Student: The target is UPF0102 protein C8K30_101263 from Actinomycetota, possibly just one domain of it, and the binder is a 65-residue minibinder.

Target sequence: MAKKDGVGRYGERVALRHVEARGWQVLDTNWRGKDGELDIVALDGDVLVVVEVKTRSSLGFGHPAEAVTPRKLARIKRLTGQWLTVFRERLAAARLREETASGSPVPVLPDVRTRFGAIRIDVVAVTLQEQGPAVVEHLEAVA

Starting design: MEEFFEDALALLRYPEILKEIIQEEIDDPNISESMKVSLKSLLRAVERGESPEEIRRRIEEIRRQ

How does this design sit on the target?

Tutor: Every structure and every verdict on binding here is computed, not measured. The binder's Glu3, in a loop, and Glu6 and Asp7, in helix 1, form salt bridges with target Arg9, while its Ala10 and Leu11 rest on target Gly6 and Val7. Tyr14, in the binder's next loop, lies against target Leu128, Gln129 and Glu130. From binder helix 2, Ile17, Glu20 and Ile21 gather around target Tyr10, and Glu20 and Glu24 pair with target Arg13.

Student: Binder Glu6 has salt bridges to target Lys3 and Arg9. What does Glu6Gln do?

Tutor: Predicted affinity is about the same, so the starting design stays. Glutamine loses both bridges and only grazes Arg9, which suggests that these charge pairs add little overall.

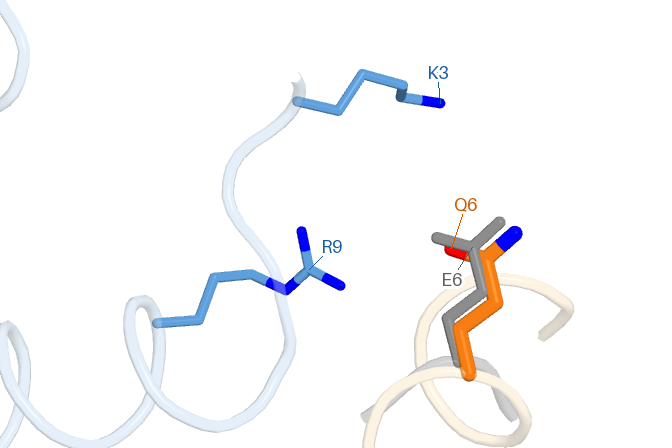
Glu6Gln beside target Lys3 and Arg9, with the old side chain gray, the new one orange and target residues blue. Here and below, any dashes link polar atoms that lie close in one sampled model; the text goes by what most predictions agree on, which may be fewer bonds.

Student: Binder Glu20 lies against target Tyr10, hydrogen-bonds to it and pairs with target Arg13. What about Glu20Phe?

Tutor: That is a predicted loss, and it is set aside. The variant cannot be placed reliably, so its contacts are unknown, though phenylalanine could supply neither the hydrogen bond nor the charge.

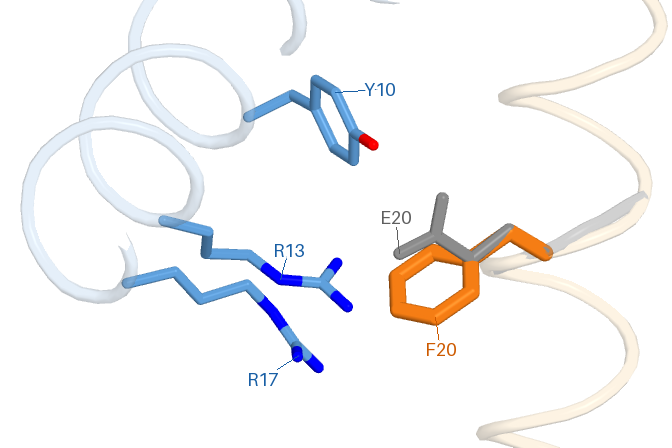
Glu20Phe laid onto the earlier design's pose, with target Tyr10, Arg13 and Arg17.

Student: In the same helix, Ile17 touches target Tyr10 and Leu128. How does Ile17Ala fare?

Tutor: It brings a large predicted gain and becomes the best design so far. Alanine keeps the Tyr10 contact and gives up Leu128, while binder Tyr14 now meets target Ser57 and binder Glu16 meets target Gly132. The smaller side chain probably lets its neighbours settle closer.

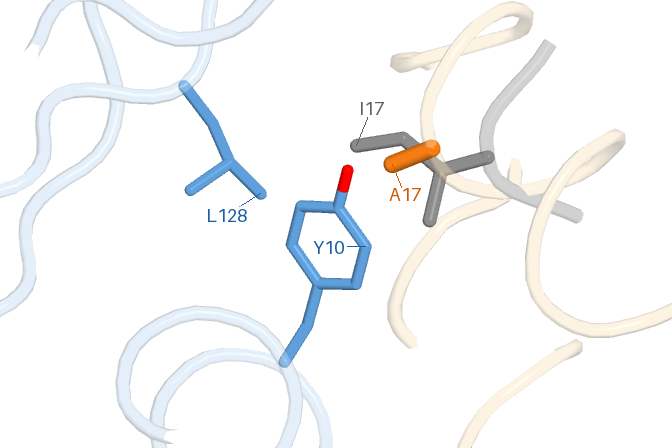
Ile17Ala with target Tyr10 and Leu128.

Student: With binder Glu16 now against target Gly132, what comes of Glu16Tyr?

Tutor: The substitution is expected to enhance affinity, and it is carried forward with Ala17. Tyrosine covers target Pro133 as well as Gly132. Glycine and proline offer surfaces that an aromatic ring can lie against, which may explain the benefit.

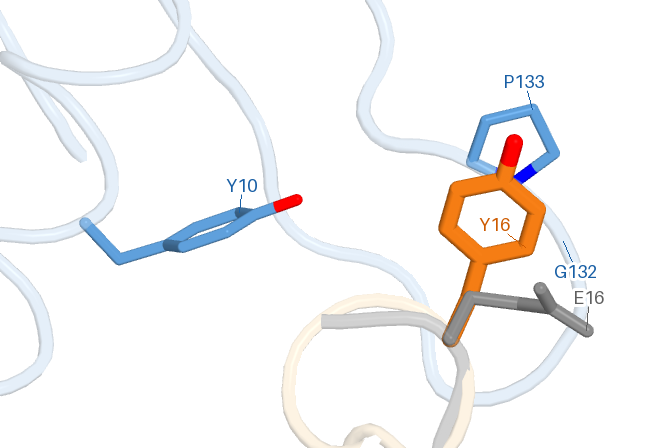
Glu16Tyr with target Tyr10, Gly132 and Pro133.

Student: Binder Ala17 touches only target Tyr10. What if Ala17Ile restores the original residue, now beside Tyr16?

Tutor: That variant is inferior by the score, so alanine stays. Isoleucine regains target Leu128, but binder Tyr14 loses its packing against target Ser57, as does binder Glu24 against target Arg13. Bulk here seems to cost contacts elsewhere.

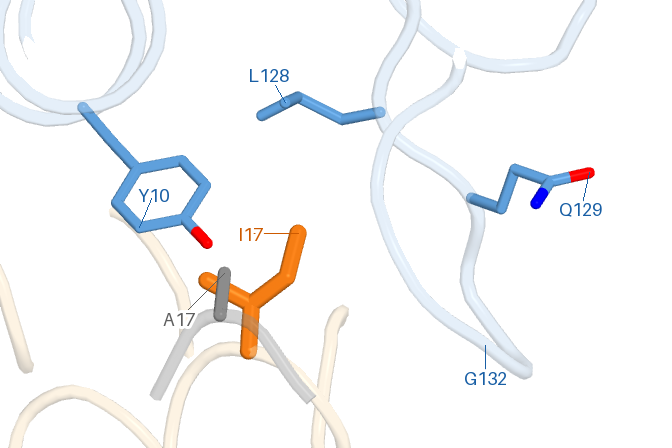
Ala17Ile with target Tyr10, Leu128, Gln129 and Gly132.

Student: Lys40, in binder helix 3, has no steady contact with the target. What is the effect of Lys40Arg?

Tutor: The prediction hardly moves, and lysine is retained. Arginine finds no lasting partner either, as might be expected when one positive residue replaces another away from the interface.

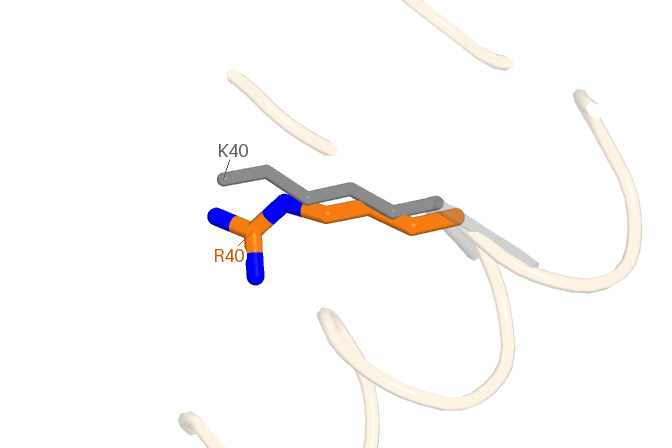
Lys40Arg, with no target residue near enough to be drawn.

Student: And Ala17Trp, at the binder position where alanine rests on target Tyr10?

Tutor: The predicted effect is strongly negative, and Ala17 remains. No dependable pose emerges. Given the result with isoleucine, a reasonable inference is that tryptophan is much too big for the space.

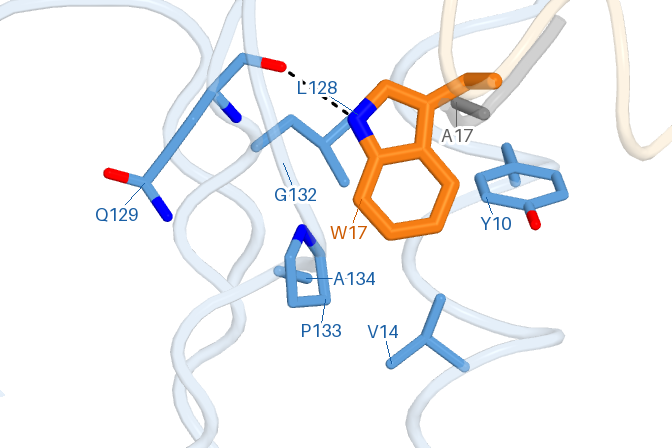
Ala17Trp among target residues including Tyr10, Val14, Leu128 and Pro133.

Student: In binder helix 1, Asp7 sits against target Gly6 and forms a salt bridge with target Arg9. How does Asp7Gln compare?

Tutor: It is expected to reduce affinity and is not kept. Glutamine still touches Gly6 but has no charge to offer Arg9. This bridge appears to matter more than the one from binder Glu6.

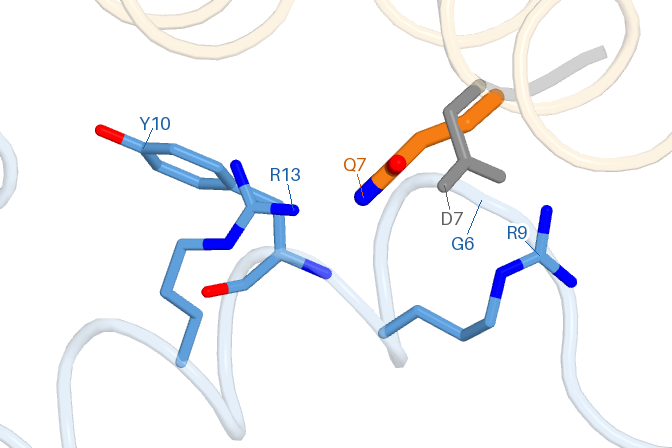
Asp7Gln with target Gly6, Arg9, Tyr10 and Arg13.

Student: Binder Tyr14 hydrogen-bonds to target Ser57 and nestles against it and target Leu128, Gln129 and Glu130. What happens with Tyr14Gln?

Tutor: A large predicted loss follows, so tyrosine stays. Glutamine holds only the Leu128 contact, and the binder's own Arg13 loses a salt bridge to target Glu130. A flexible, polar side chain probably cannot cover this patch as a broad ring does.

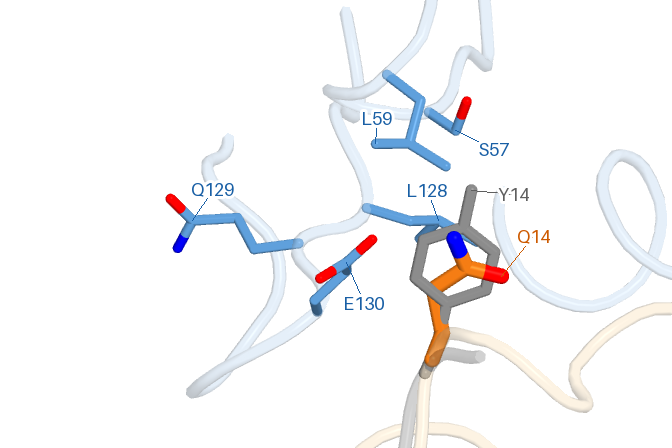
Tyr14Gln with target Ser57, Leu59, Leu128, Gln129 and Glu130.

Student: Tyr14Phe removes just the hydroxyl that bonds to target Ser57. Where does that land?

Tutor: About level by the score, leaving the best design so far unchanged. Phenylalanine loses the hydrogen bond, preserves the packing and also reaches target Leu59. The ring therefore seems to do most of the work.

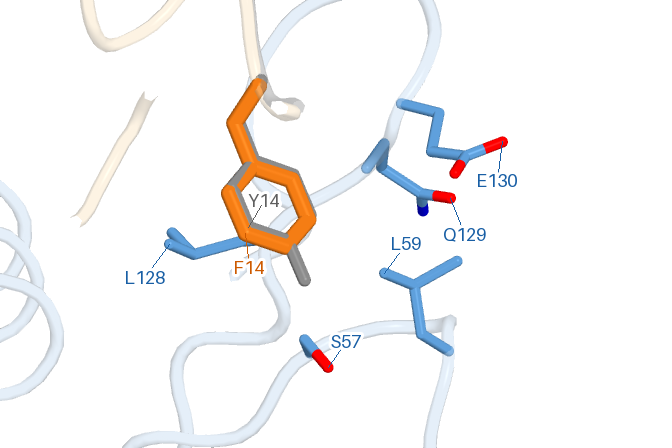
Tyr14Phe with target Ser57, Leu59, Leu128, Gln129 and Glu130.

Student: Near the binder's N-terminus, Glu3 both leans on target Arg9 and pairs with its charge. What does Glu3Tyr give?

Tutor: A predicted gain, so Tyr3 joins Tyr16 and Ala17 in the best design so far. The salt bridge goes, while the packing against Arg9 remains. Aromatic rings can interact favorably with arginine's flat, charged end, though the contacts alone do not establish that explanation.

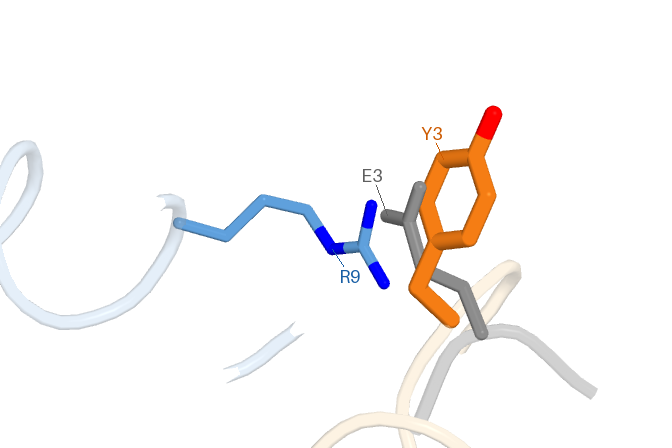
Glu3Tyr beside target Arg9.

Student: Binder Asp7 now lies against both target Gly6 and Arg9, still with its salt bridge. What about Asp7His?

Tutor: It is far inferior by the score and is dropped. Histidine touches Gly6 and hydrogen-bonds to its backbone, but loses Arg9, and binder Glu6 loses its bridge to that arginine too. The new bond apparently cannot replace the charge pairing.

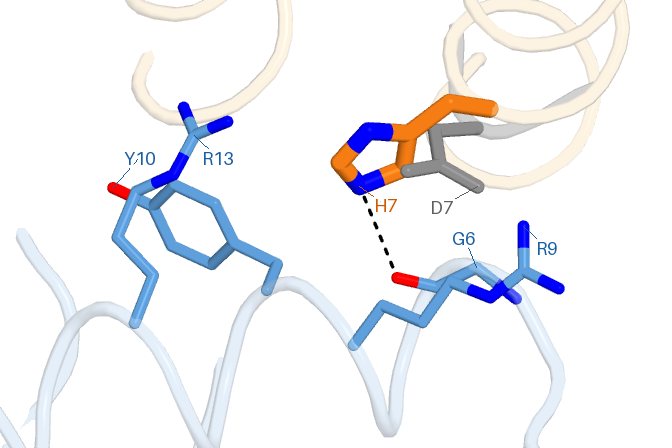
Asp7His with target Gly6, Arg9, Tyr10 and Arg13.

Student: Glu24, in binder helix 2, currently bridges to target Arg13 and Arg17. How does Glu24Leu do?

Tutor: The predicted effect is neutral, and glutamate stays. Leucine gives up both bridges and rests against target Arg13. Either that packing compensates, or the bridges were worth little to begin with.

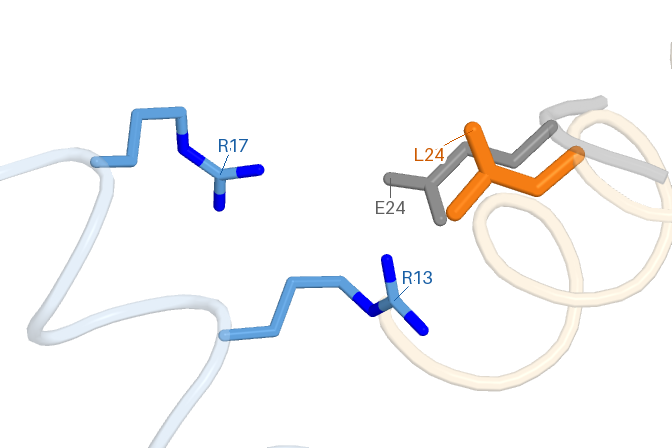
Glu24Leu with target Arg13 and Arg17.

Student: Suppose Asp7Tyr replaces the binder aspartate that touches target Gly6 and pairs with target Arg9?

Tutor: The result is a predicted loss, so Asp7 is kept. Tyrosine contacts target Gly6, Arg9 and Tyr10, but forms no salt bridge. Binder Glu20 gains a bridge to target Arg13, while binder Glu6 and Glu24 lose theirs to target Arg9 and Arg17, respectively. Wider packing seems a poor trade for the charge here.

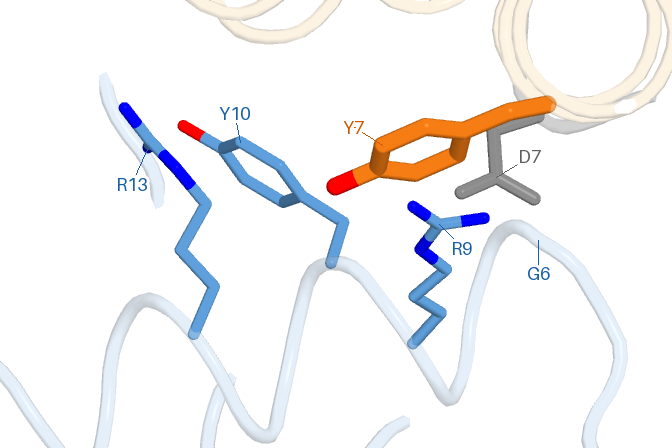
Asp7Tyr with target Gly6, Arg9, Tyr10 and Arg13.

Student: Leu11, in binder helix 1, sits against target Val7 and Tyr10. What is predicted for Leu11Phe?

Tutor: It is expected to reduce affinity sharply, and leucine remains. The ring keeps those partners and adds target Gly6 and Leu128, but binder Asp7 no longer packs against target Arg9, nor binder Ala10 against target Gly6. The larger residue may wedge helix 1 out of position.

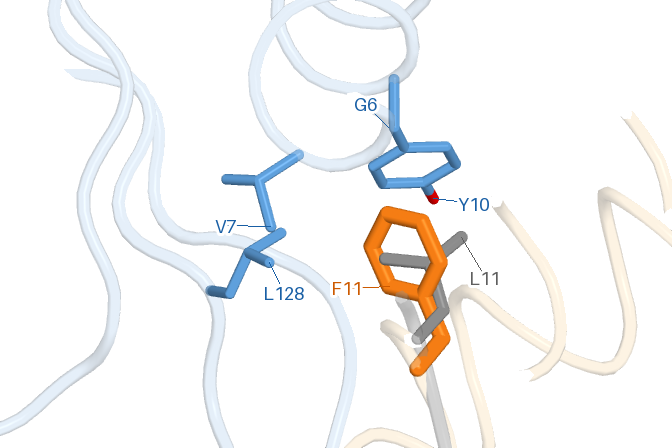
Leu11Phe with target Gly6, Val7, Tyr10 and Leu128.

Student: Asp7Ser puts a smaller residue where the binder meets target Gly6 and bridges to target Arg9. What follows?

Tutor: The predicted effect is negative, and the variant is set aside. Serine only brushes those two residues, probably lacking both the reach and the charge of aspartate.

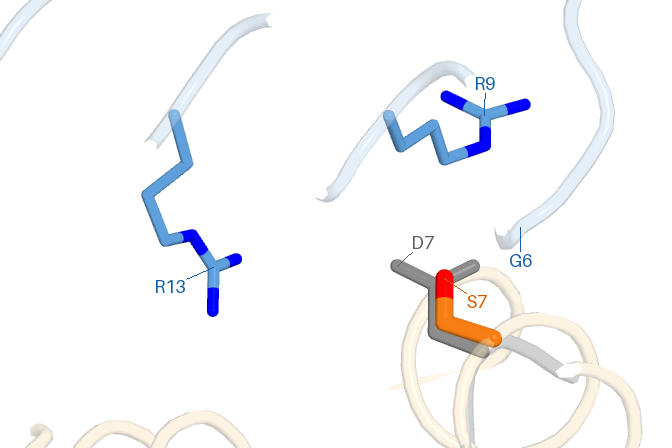
Asp7Ser with target Gly6, Arg9 and Arg13.

Student: Binder Glu20 touches and hydrogen-bonds to target Tyr10, and its salt bridge is now with target Arg17. What does Glu20Asp change?

Tutor: Very little in predicted affinity, so Glu20 stays. Aspartate makes the same contacts, suggesting that the acidic group can serve from either length of side chain.

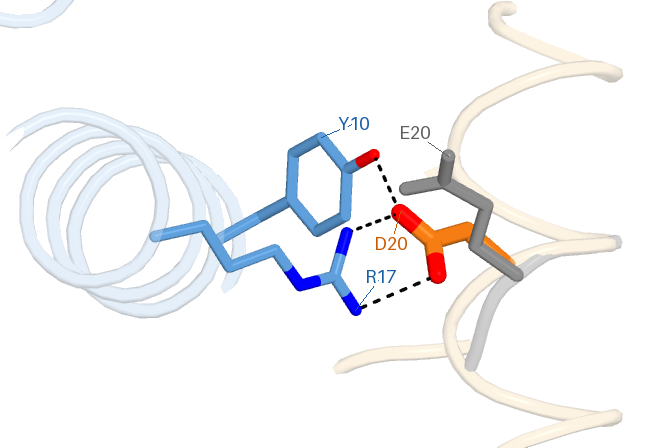
Glu20Asp with target Tyr10 and Arg17.

Student: How about Leu11Lys, where the binder's leucine meets target Val7 and Tyr10?

Tutor: That substitution gives a large predicted loss and is not adopted. The variant's placement is uncertain, but putting a charge into a largely nonpolar contact is likely to be costly.

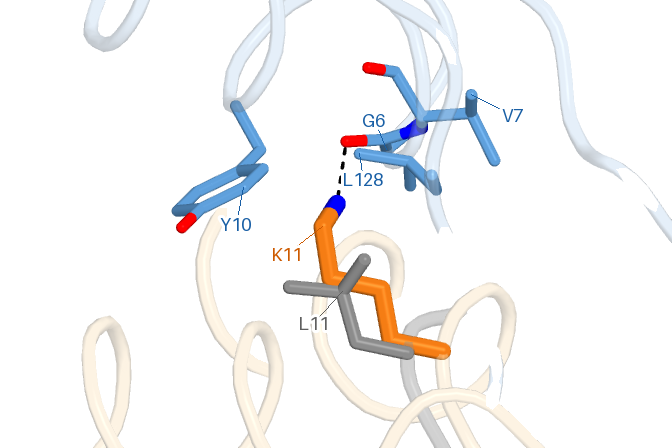
Leu11Lys with target Gly6, Val7, Tyr10 and Leu128.

Student: Binder Tyr14 lies across target Ser57, Leu128, Gln129 and Glu130. What does Tyr14Ala do?

Tutor: It is inferior by the score, so tyrosine is retained. Alanine makes only a glancing contact with Gln129, again pointing to the value of the ring. The contacts do not explain why glutamine, in an earlier design, cost more.

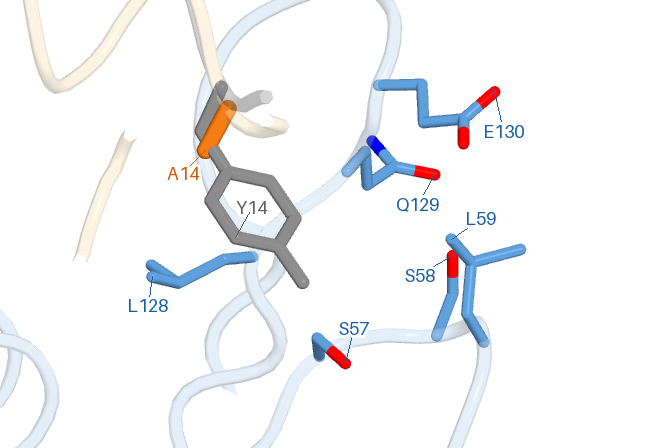
Tyr14Ala with target residues including Ser57, Leu128, Gln129 and Glu130.

Student: Which design is best overall?

Tutor: The one combining Glu3Tyr, Glu16Tyr and Ile17Ala. It is far superior to the start by the score, and its interface is predicted with confidence.

Final design: MEYFFEDALALLRYPYALKEIIQEEIDDPNISESMKVSLKSLLRAVERGESPEEIRRRIEEIRRQ

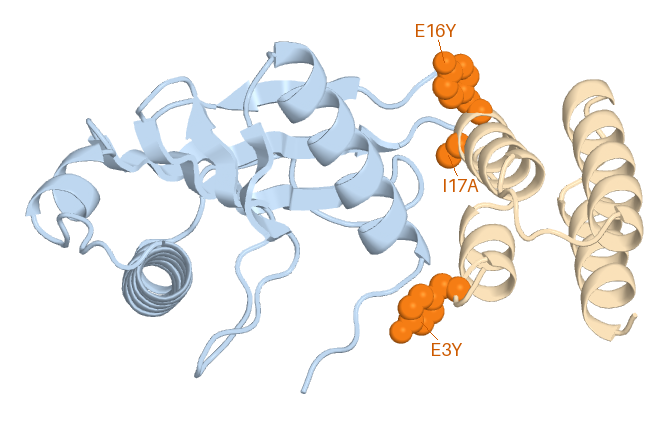
The whole final complex, with the target pale blue, the binder pale orange and the side chains that differ from the start as orange spheres.

Student: So what does this target want from a binder?

Tutor: The predictions favor a close fit along the target helix bearing Gly6, Val7, Arg9 and Tyr10, and across the neighbouring stretch from Leu128 to Pro133. On the binder, that means a small residue, alanine, at position 17, leucine at 11 and an aromatic ring at 14, either tyrosine or phenylalanine. They also favor tyrosine at 16, over target Gly132 and Pro133, and at 3, against target Arg9.

Charge appears to count at particular places. Binder Asp7, paired with target Arg9, outscores every replacement tried, and position 20 accepts either acid beside target Tyr10 and Arg17. Binder positions 6, 24 and 40 each tolerate the one substitution tried, while Ala10 and Ile21 make contacts but remain untested.

The predictions argue against adding bulk at binder position 17, placing phenylalanine or lysine at 11, removing the ring at 14, neutralizing 7, or putting phenylalanine at 20. They favor side chains that let their neighbours stay seated, even over ones that touch more of the target themselves.